Designing a minibinder against a MobA-like NTP transferase domain

The target is a bacterial protein containing a MobA-like NTP transferase domain, and the sequence used here may cover only that domain.

Target sequence: MTDGPIVIVLAAGRGTRFRTSGGDGSKLQADLHGKPVLDHVLAAVERSGLKHHVVRSADSDGMADSIAAGVRATATASGWLILPGDLPLIGEMSLHRVAKALAEQPVVVPTFEGNRGHPVGFARECFDALAALSGEAGAASVVQRYREQGRALLLPLDDPGILTDIDTLDDLQRVRDLLAVAR

Starting binder, 90 residues: MKSKKELKRQLRREIKRELKIMRSKKFKESNSPKDRAFILFFIYQLRKNLKEGKLNFDESIKLLKEIFKGTDSPYIKAFLKALEKLKKSQ

In silico complex, binder last:
Amino acid sequence: MTDGPIVIVLAAGRGTRFRTSGGDGSKLQADLHGKPVLDHVLAAVERSGLKHHVVRSADSDGMADSIAAGVRATATASGWLILPGDLPLIGEMSLHRVAKALAEQPVVVPTFEGNRGHPVGFARECFDALAALSGEAGAASVVQRYREQGRALLLPLDDPGILTDIDTLDDLQRVRDLLAVAR
Amino acid sequence: MKSKKELKRQLRREIKRELKIMRSKKFKESNSPKDRAFILFFIYQLRKNLKEGKLNFDESIKLLKEIFKGTDSPYIKAFLKALEKLKKSQ
Repeated sequence: MTDGPIVIVLAAGRGTRFRTSGGDGSKLQADLHGKPVLDHVLAAVERSGLKHHVVRSADSDGMADSIAAGVRATATASGWLILPGDLPLIGEMSLHRVAKALAEQPVVVPTFEGNRGHPVGFARECFDALAALSGEAGAASVVQRYREQGRALLLPLDDPGILTDIDTLDDLQRVRDLLAVAR
Repeated sequence: MKSKKELKRQLRREIKRELKIMRSKKFKESNSPKDRAFILFFIYQLRKNLKEGKLNFDESIKLLKEIFKGTDSPYIKAFLKALEKLKKSQ
């Protein structure tokens, strides 16, 4: 039985916008009710049942460099879900839905209310394109190429957590308050 | 509104109305996708907690006021009123 896709959790970012907004220290290590932001994301990945690989910080790496590093480190996987480490409200069903949809299309972009979110899924055939990525722009060029070919699925989900990344101190405070209601 | 069951029904109706407004073109043009996602996460969680009988009224009231600070919406006012009545009936 072939394993499903692996989740690449991006944890290498410097969090510049968070610090500029008044945030203290690393945003991924910021506390949310007794555990770091990153650990809330990893808990959702664990609940999804999918395997994962975390790409941790290197000062000079851009988003695309981190994606390529994670994909190369997991070169035998059947596919990849690219998930930023700053989405603590993401639901495990969203991860499952994207992973399952890769059986139908080689690129899967989840949406919430018509807006593209995370994680973006890539099938095995995307390996060479993902492994060759460099710079700061992420995987947008790969997604656009597949969309132009009609081979990317926009997958509507009912999970606002796919859009709620933490960029600023205000974002962090909103998440903290929302998690208090959700408990 | 006199019974706890009827107040819960009223709150469900207010949640449905607010979801319709948040999906409208006018609201989407006035609010960023991320801000809308935070609001919708709260509303979805409120709906779930109401269904499961485990609303934290103090936290829900506080968060609703914070999320919608500076916003004049009759549906937010109706949410607050229904939540306050349910809290008193507990």

The site on the target combines helical residues, including Pro160, Leu163, Asp171, Arg174, Asp177, Leu178 and Val181, with loop residues such as Leu89, Phe112, Glu113, Asp158 and Thr164 to Asp167. The binder meets it mainly through its third helix. All structures and outcomes are computed rather than measured, with each change in binding reflecting how a structure prediction model judges that variant's interface.

1. What do S60N and E66S do? In the binder's fourth helix, Ser60 grazes target Val181, while Glu66 has no steady partner. Prediction: The pair is predicted to strengthen binding and is carried forward. Asn60 still only grazes Val181, but Ser66 hydrogen-bonds to target Asp177. A small hydroxyl plausibly suits that acidic neighbour better than another negative charge, although neither mutation is tested alone.

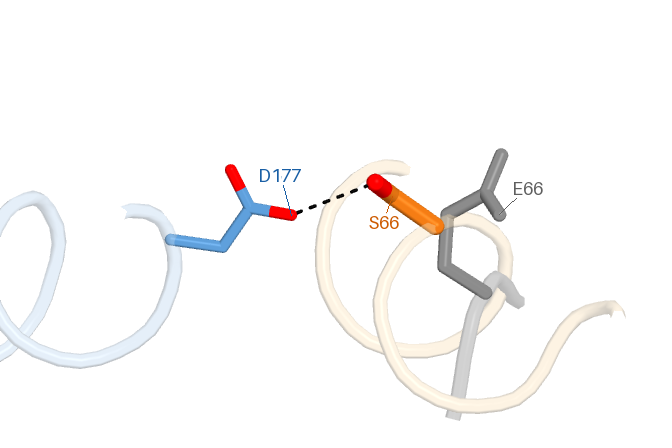
E66S beside target Asp177, with the old side chain in gray, the new one in orange and the target residue in blue. The close-ups each come from a single predicted structure, whose polar contacts are dashed; the discussion ignores those that don't recur across predictions.

2. How do Y44H and Q45I fare in the third helix? Binder Tyr44 hydrogen-bonds to target Asp158 and rests against Pro160, and binder Gln45 touches target Ala182. Prediction: This variant is predicted to bind more tightly and becomes the best design so far. His44 gives up the hydrogen bond but contacts target Phe112 as well as Asp158 and Pro160, while Ile45 lies against target Val181. A better nonpolar fit at either position could account for the gain.

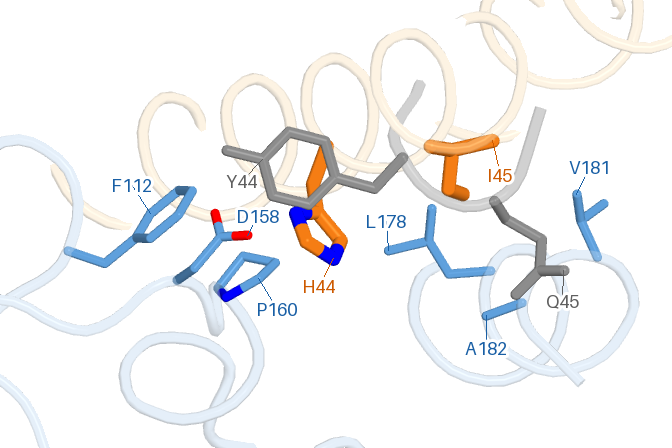
Y44H and Q45I with target Phe112, Asp158, Pro160, Val181 and Ala182.

3. What follows from K34H and I67S? Binder Lys34 forms salt bridges with target Asp165, Asp167 and Asp171, and binder Ile67 leans on target Arg174 and Leu178. Prediction: The mutations are predicted to weaken binding and are dropped. His34 stays among the aspartates and hydrogen-bonds to Asp165, but the salt bridges disappear. Ser67 retains only a backbone hydrogen bond to Arg174. Lost charge and lost nonpolar contact may both contribute.

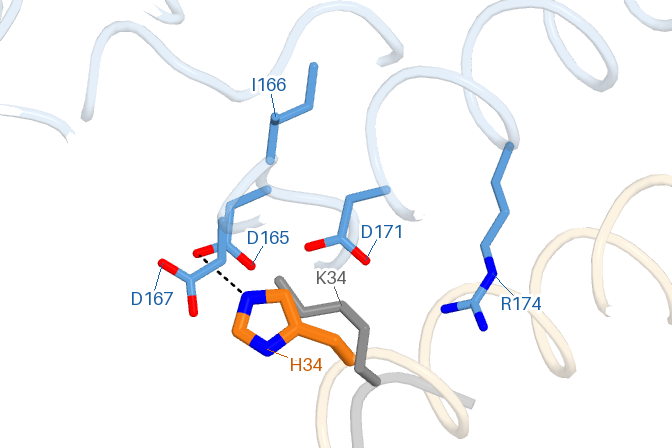
K34H with target Asp165, Asp167 and Asp171.

4. What happens with F41A, R47K and L63A? Binder Phe41 covers a patch including target Leu89, Pro160, Thr164 and Leu178. Binder Arg47 pairs with target Glu113, and binder Leu63 touches target Asp177 and Val181. Prediction: Binding is predicted to stay about the same, and the mutations are not kept. Ala41 retains Pro160 and Leu178, Lys47 loses the salt bridge, and Ala63 hardly reaches the target. New contacts from binder Phe42 and Ile45 to target Leu178 may compensate.

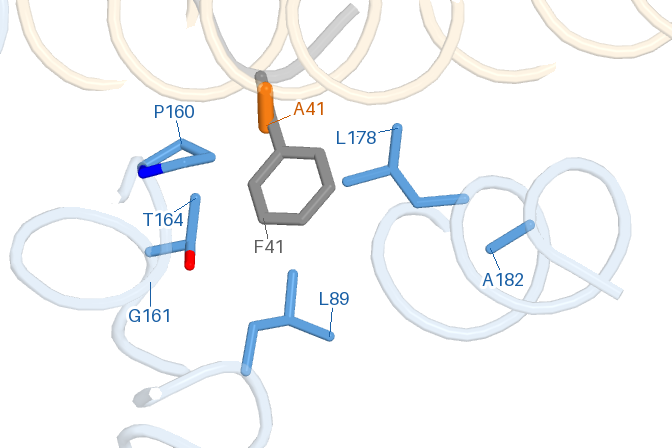
F41A with target Leu89, Pro160, Thr164 and Leu178.

5. What if binder Arg47, paired with target Glu113, and binder Leu63, against target Asp177 and Val181, undergo R47Y and L63K? Prediction: The variant is predicted to bind far more weakly and is set aside. Tyr47 finds no steady partner, and Lys63 keeps only Val181. Since trial 4 tolerates losing the same salt bridge, the likelier causes are a charge beside nonpolar Val181 or the tyrosine itself.

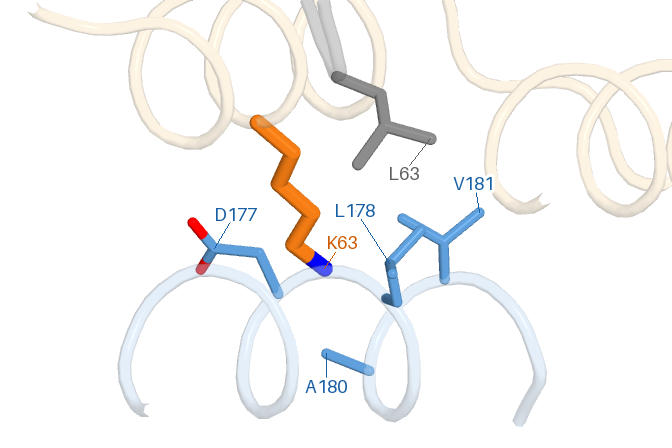
L63K with target Asp177, Leu178 and Val181.

6. How does the design respond to R17K, L19K and A37I? In the binder's first helix, Arg17 has no steady contact and Leu19 touches target Glu113. In its third, Ala37 meets target Leu163. Prediction: Together these are predicted to strengthen binding, giving a new best design so far. Lys19 forms a salt bridge with Glu113 as binder Arg23 loses its own, and Ile37 reaches target Thr164 as well as Leu163. Charge pairing and a fuller fit are both plausible reasons.

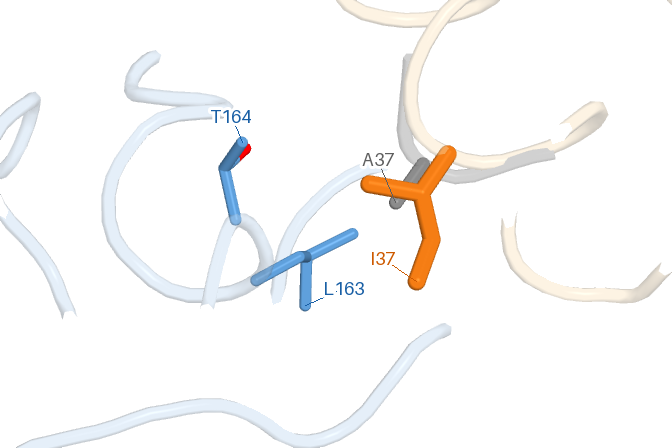
A37I with target Leu163 and Thr164.

7. What is the effect of R13E, S30E and L63A? Binder Arg13 and Ser30 make no lasting target contact, whereas binder Leu63 now touches target Asp177, Leu178 and Val181. Prediction: Weaker binding is predicted, so the mutations are discarded. Ala63 reaches only Val181. That loss may matter, but L63A is tolerated in trial 4, so making the binder more negative against an acidic site may also be responsible.

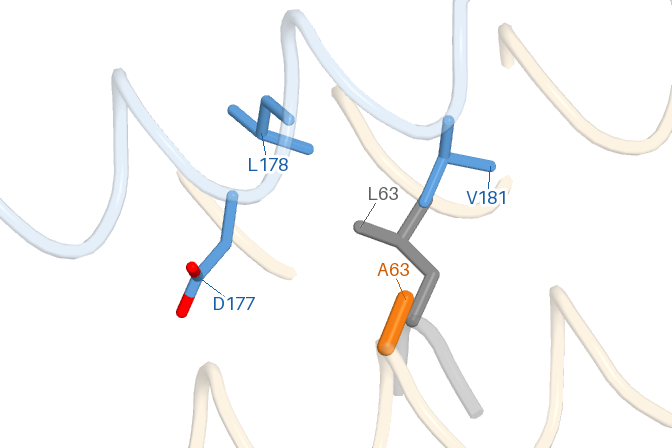
L63A with target Asp177, Leu178 and Val181.

8. What comes of F38E and L63F? Binder Phe38 sits among target Thr164, Asp171, Arg174, Val175 and Leu178, and binder Leu63 meets target Asp177, Leu178 and Val181. Prediction: The pair is predicted to weaken binding sharply and is dropped. Phe63 keeps the leucine's partners. Glu38 forms a salt bridge with Arg174 but loses the ring's other packing and lies near the like charge of Asp171, making it the likelier cause.

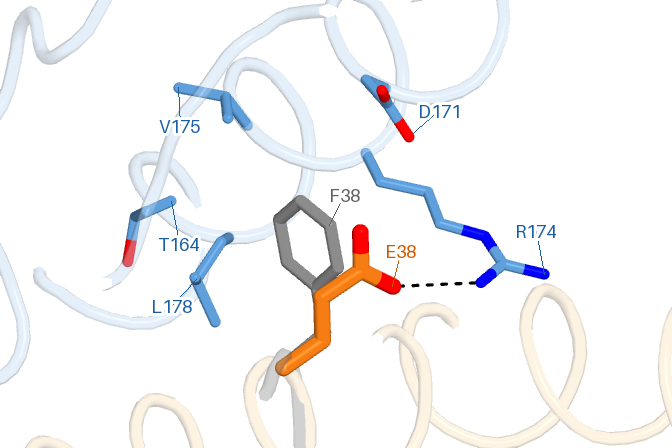
F38E with target Thr164, Asp171, Arg174, Val175 and Leu178.

9. How do F41A and F68N combine? Binder Phe41 contacts target Leu89, Pro160, Thr164 and Leu178, and binder Phe68, in the fourth helix, lies against target Arg174. Prediction: This design is predicted to bind much more weakly and is not kept. Ala41 retains Pro160 and Leu178. Asn68 loses touch with Arg174, which also loses its packing with binder Ile67 and its hydrogen bond with binder Thr71. As trial 4 tolerates F41A, the disruption around Arg174 probably matters more.

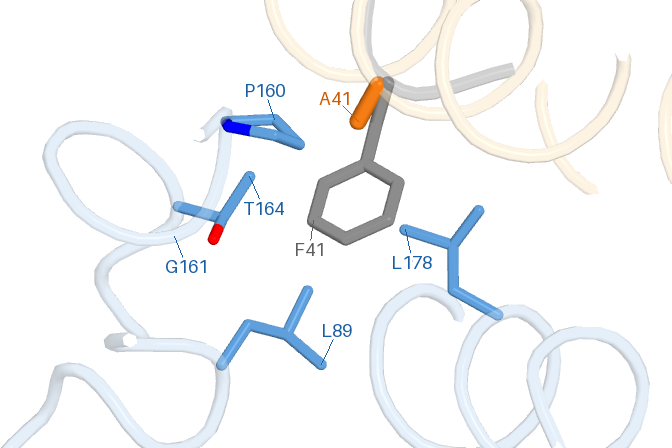
F41A with target Leu89, Pro160, Gly161, Thr164 and Leu178.

10. What do K34Y and F41V do? Binder Lys34 bridges target Asp165, Asp167 and Asp171, while binder Phe41 spans the patch around target Leu89 and Leu178. Prediction: A large weakening of binding is predicted, and the best design so far stands. Tyr34 hydrogen-bonds to Asp165 but makes no salt bridges, and Val41 keeps the same partners as alanine does. Read alongside trial 3, this suggests that the aspartates favor a full positive charge.

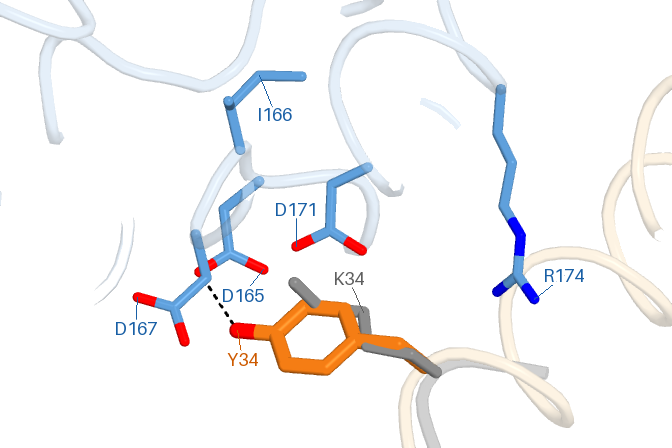
K34Y with target Asp165, Asp167 and Asp171.

11. What about L7I with F41A? Binder Leu7, in the first helix, has no steady partner, and binder Phe41 touches target Leu89, Pro160, Thr164 and Leu178. Prediction: Predicted binding is essentially unchanged, and neither mutation is adopted. Ile7 makes no lasting contact, and Ala41 again retains Pro160 and Leu178. The ring appears dispensable despite its broad contact, which points further toward F68N and K34Y as the causes in trials 9 and 10.

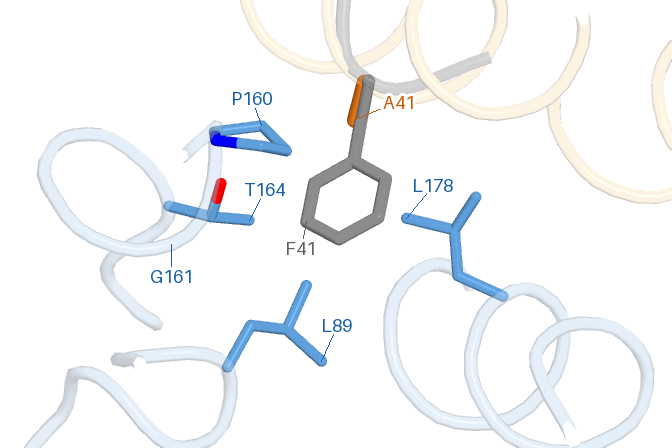
F41A beside target Leu89, Pro160, Thr164 and Leu178.

12. How do H44R and R47K affect binding? Binder His44 rests against target Phe112, Asp158 and Pro160, and binder Arg47 now only brushes Asp158. Prediction: They are predicted to weaken it and are left out. Arg44 gains a salt bridge to target Asp159 and a hydrogen bond to the Asp158 backbone but leaves Phe112, while Lys47 has no steady contact. The new polar bonds may not repay the loss of a ring against Phe112.

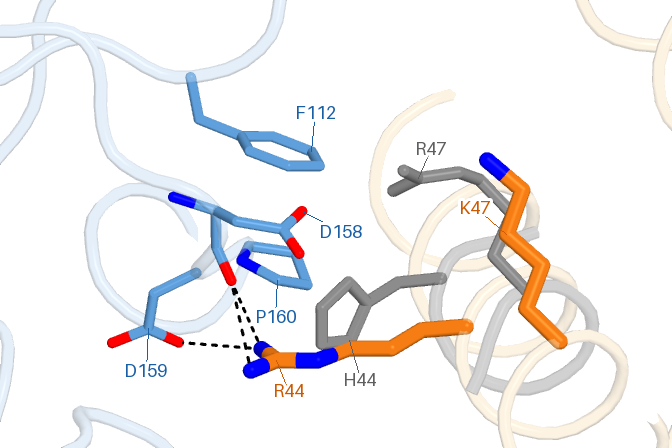
H44R and R47K with target Phe112, Asp158, Asp159 and Pro160.

13. What results from L40N, H44G and I67Q? Binder Leu40 touches target Glu113, binder His44 meets target Phe112, Asp158 and Pro160, and binder Ile67 contacts target Arg174 and Leu178. Prediction: The variant is predicted to bind far more weakly and is discarded. Asn40 shifts to Phe112 and Pro160, and Gln67 adds hydrogen bonding to Arg174, but Gly44 has no steady contact. Glycine removes the ring and can destabilize a helix, so it is a likely contributor, though not isolated here.

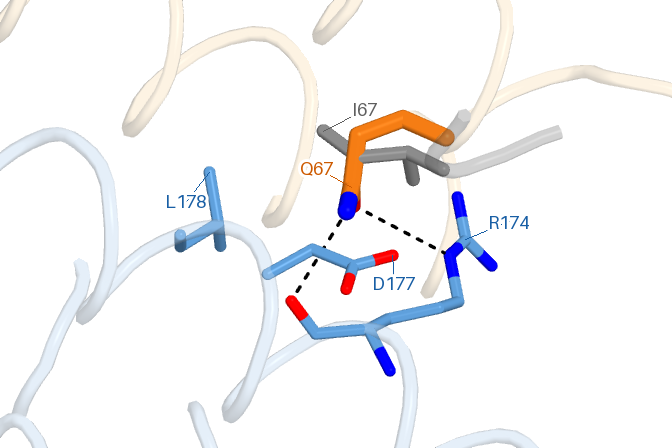
I67Q with target Arg174, Asp177 and Leu178.

14. How do F38Y, L40I and L63R fare? Binder Phe38 lies in the patch containing target Asp171 and Val175, binder Leu40 touches target Glu113, and binder Leu63 meets target Asp177, Leu178 and Val181. Prediction: Binding is predicted to weaken, so the set is dropped. Tyr38 loses Asp171 and Val175, Ile40 moves to target Phe112 and Pro160, and Arg63 forms a salt bridge with Asp177 but leaves Leu178. Added polarity at binder position 38 or 63 may spoil the nonpolar fit.

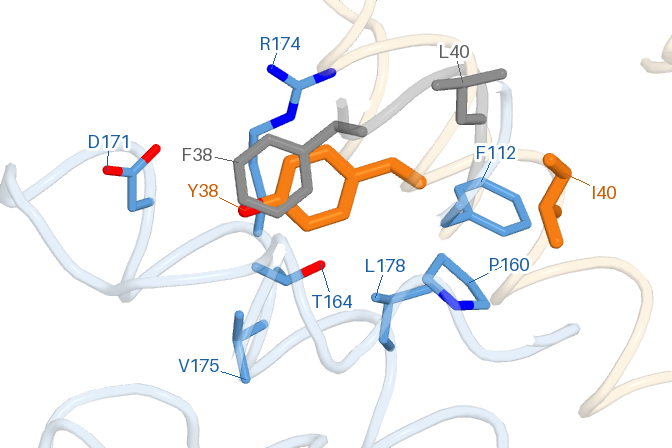
F38Y and L40I with target Phe112, Pro160, Asp171, Arg174 and Val175.

15. What happens with F38D and F41I? Both binder phenylalanines touch target Thr164 and Leu178, with Phe38 also against target Asp171, Arg174 and Val175. Prediction: The mutations are predicted to weaken binding greatly and are not kept. Asp38 makes only a salt bridge to Arg174, Ile41 touches target Pro160 and Leu178, and binder Lys34 loses its bonds to target Asp165 and Asp167. As in trial 8, an acid seems a poor substitute for the Phe38 ring.

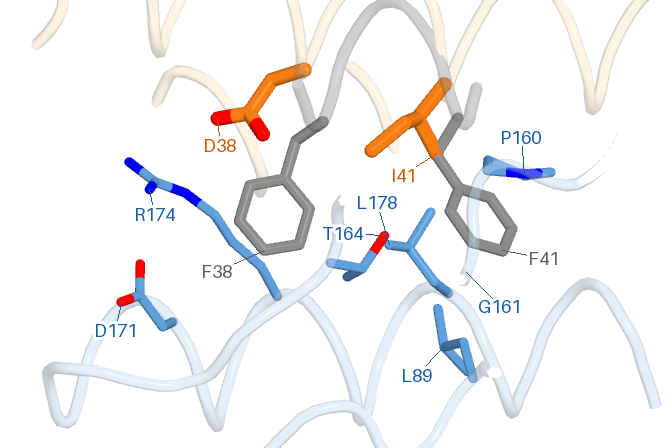
F38D and F41I with target Pro160, Thr164, Asp171, Arg174 and Leu178.

16. What do D35Q and F68R do around target Arg174? Binder Asp35 forms a salt bridge with it, and binder Phe68 rests against it. Prediction: This variant is predicted to bind more weakly and is set aside. Gln35 only skims Arg174, and Arg68 has no steady partner. Removing an attracting charge and replacing a ring with a potentially repelling one could each explain the loss.

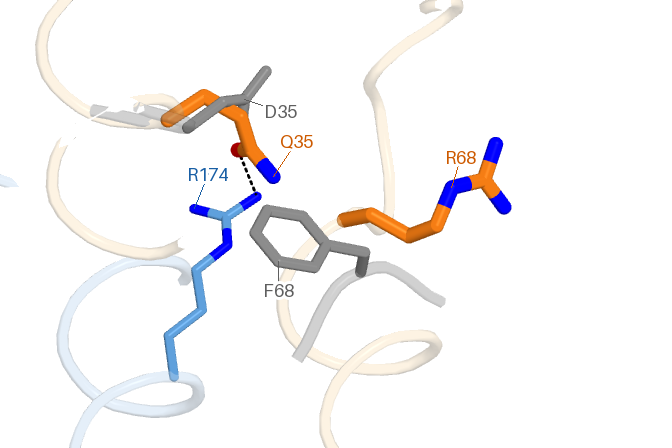
D35Q and F68R with target Arg174.

17. What follows from Q10R and H44W? Binder Gln10, in the first helix, has no lasting contact, and binder His44 touches target Phe112, Asp158 and Pro160. Prediction: The variant is predicted to bind about as tightly as the best design so far, which stays in place. Arg10 finds no steady partner, while Trp44 keeps Phe112 and Pro160 and hydrogen-bonds to Asp158. This position seems to accept a larger ring without clear benefit.

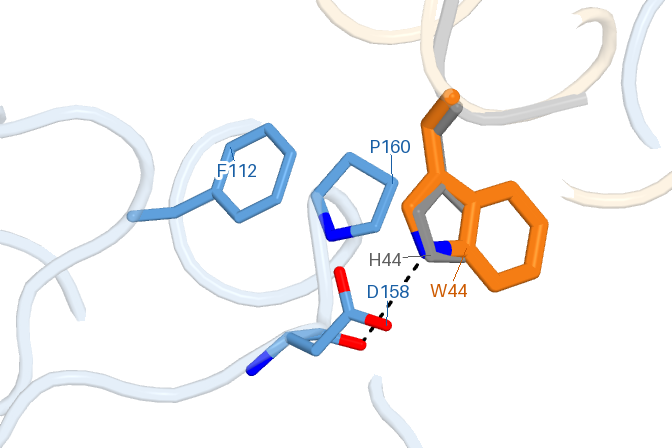
H44W with target Phe112, Asp158 and Pro160.

The best design overall comes from trial 6 and carries R17K, L19K, A37I, Y44H, Q45I, S60N and E66S. Its interface is modelled with confidence, and it is predicted to bind far more tightly than the starting binder.

Final sequence: MKSKKELKRQLRREIKKEKKIMRSKKFKESNSPKDRIFILFFIHILRKNLKEGKLNFDENIKLLKSIFKGTDSPYIKAFLKALEKLKKSQ

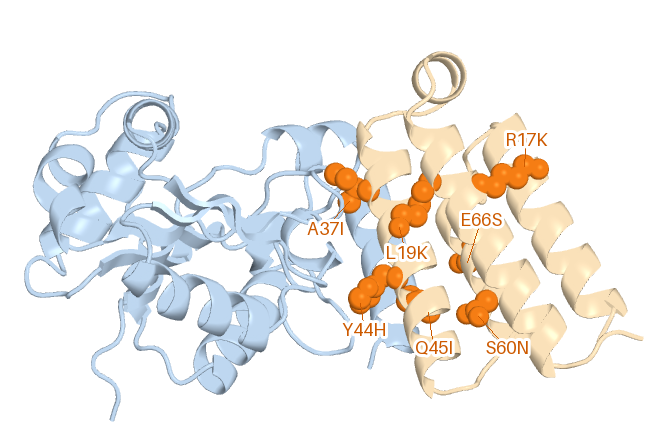
The final complex, with the target in pale blue, the binder in pale orange and the side chains that differ from the start as orange spheres.

Against this target, the predictions favor an interface carried by the binder's third and fourth helices. They favor phenylalanine at binder position 38, against target Val175 and Leu178, and lysine at binder position 34, facing target Asp165, Asp167 and Asp171. Target Arg174 appears best served by an acid at binder position 35 together with the nonpolar Ile67 and Phe68. An aromatic ring suits binder position 44, beside target Phe112 and Pro160, and leucine suits binder position 63. Binder position 41, by contrast, tolerates alanine.

The predicted gains come with binder Ile37 and Ile45 against largely nonpolar surface, binder Ser66 beside target Asp177, and binder Lys19 beside target Glu113. Each arrives with other mutations, so their individual shares remain uncertain.

The predictions disfavor designs with an acid at binder position 38, an uncharged residue at 34, a positive charge at 63, or no ring at 44 or 68. A new salt bridge or hydrogen bond is not enough on its own: several variants gain one while losing nonpolar contact, and are predicted to bind more weakly.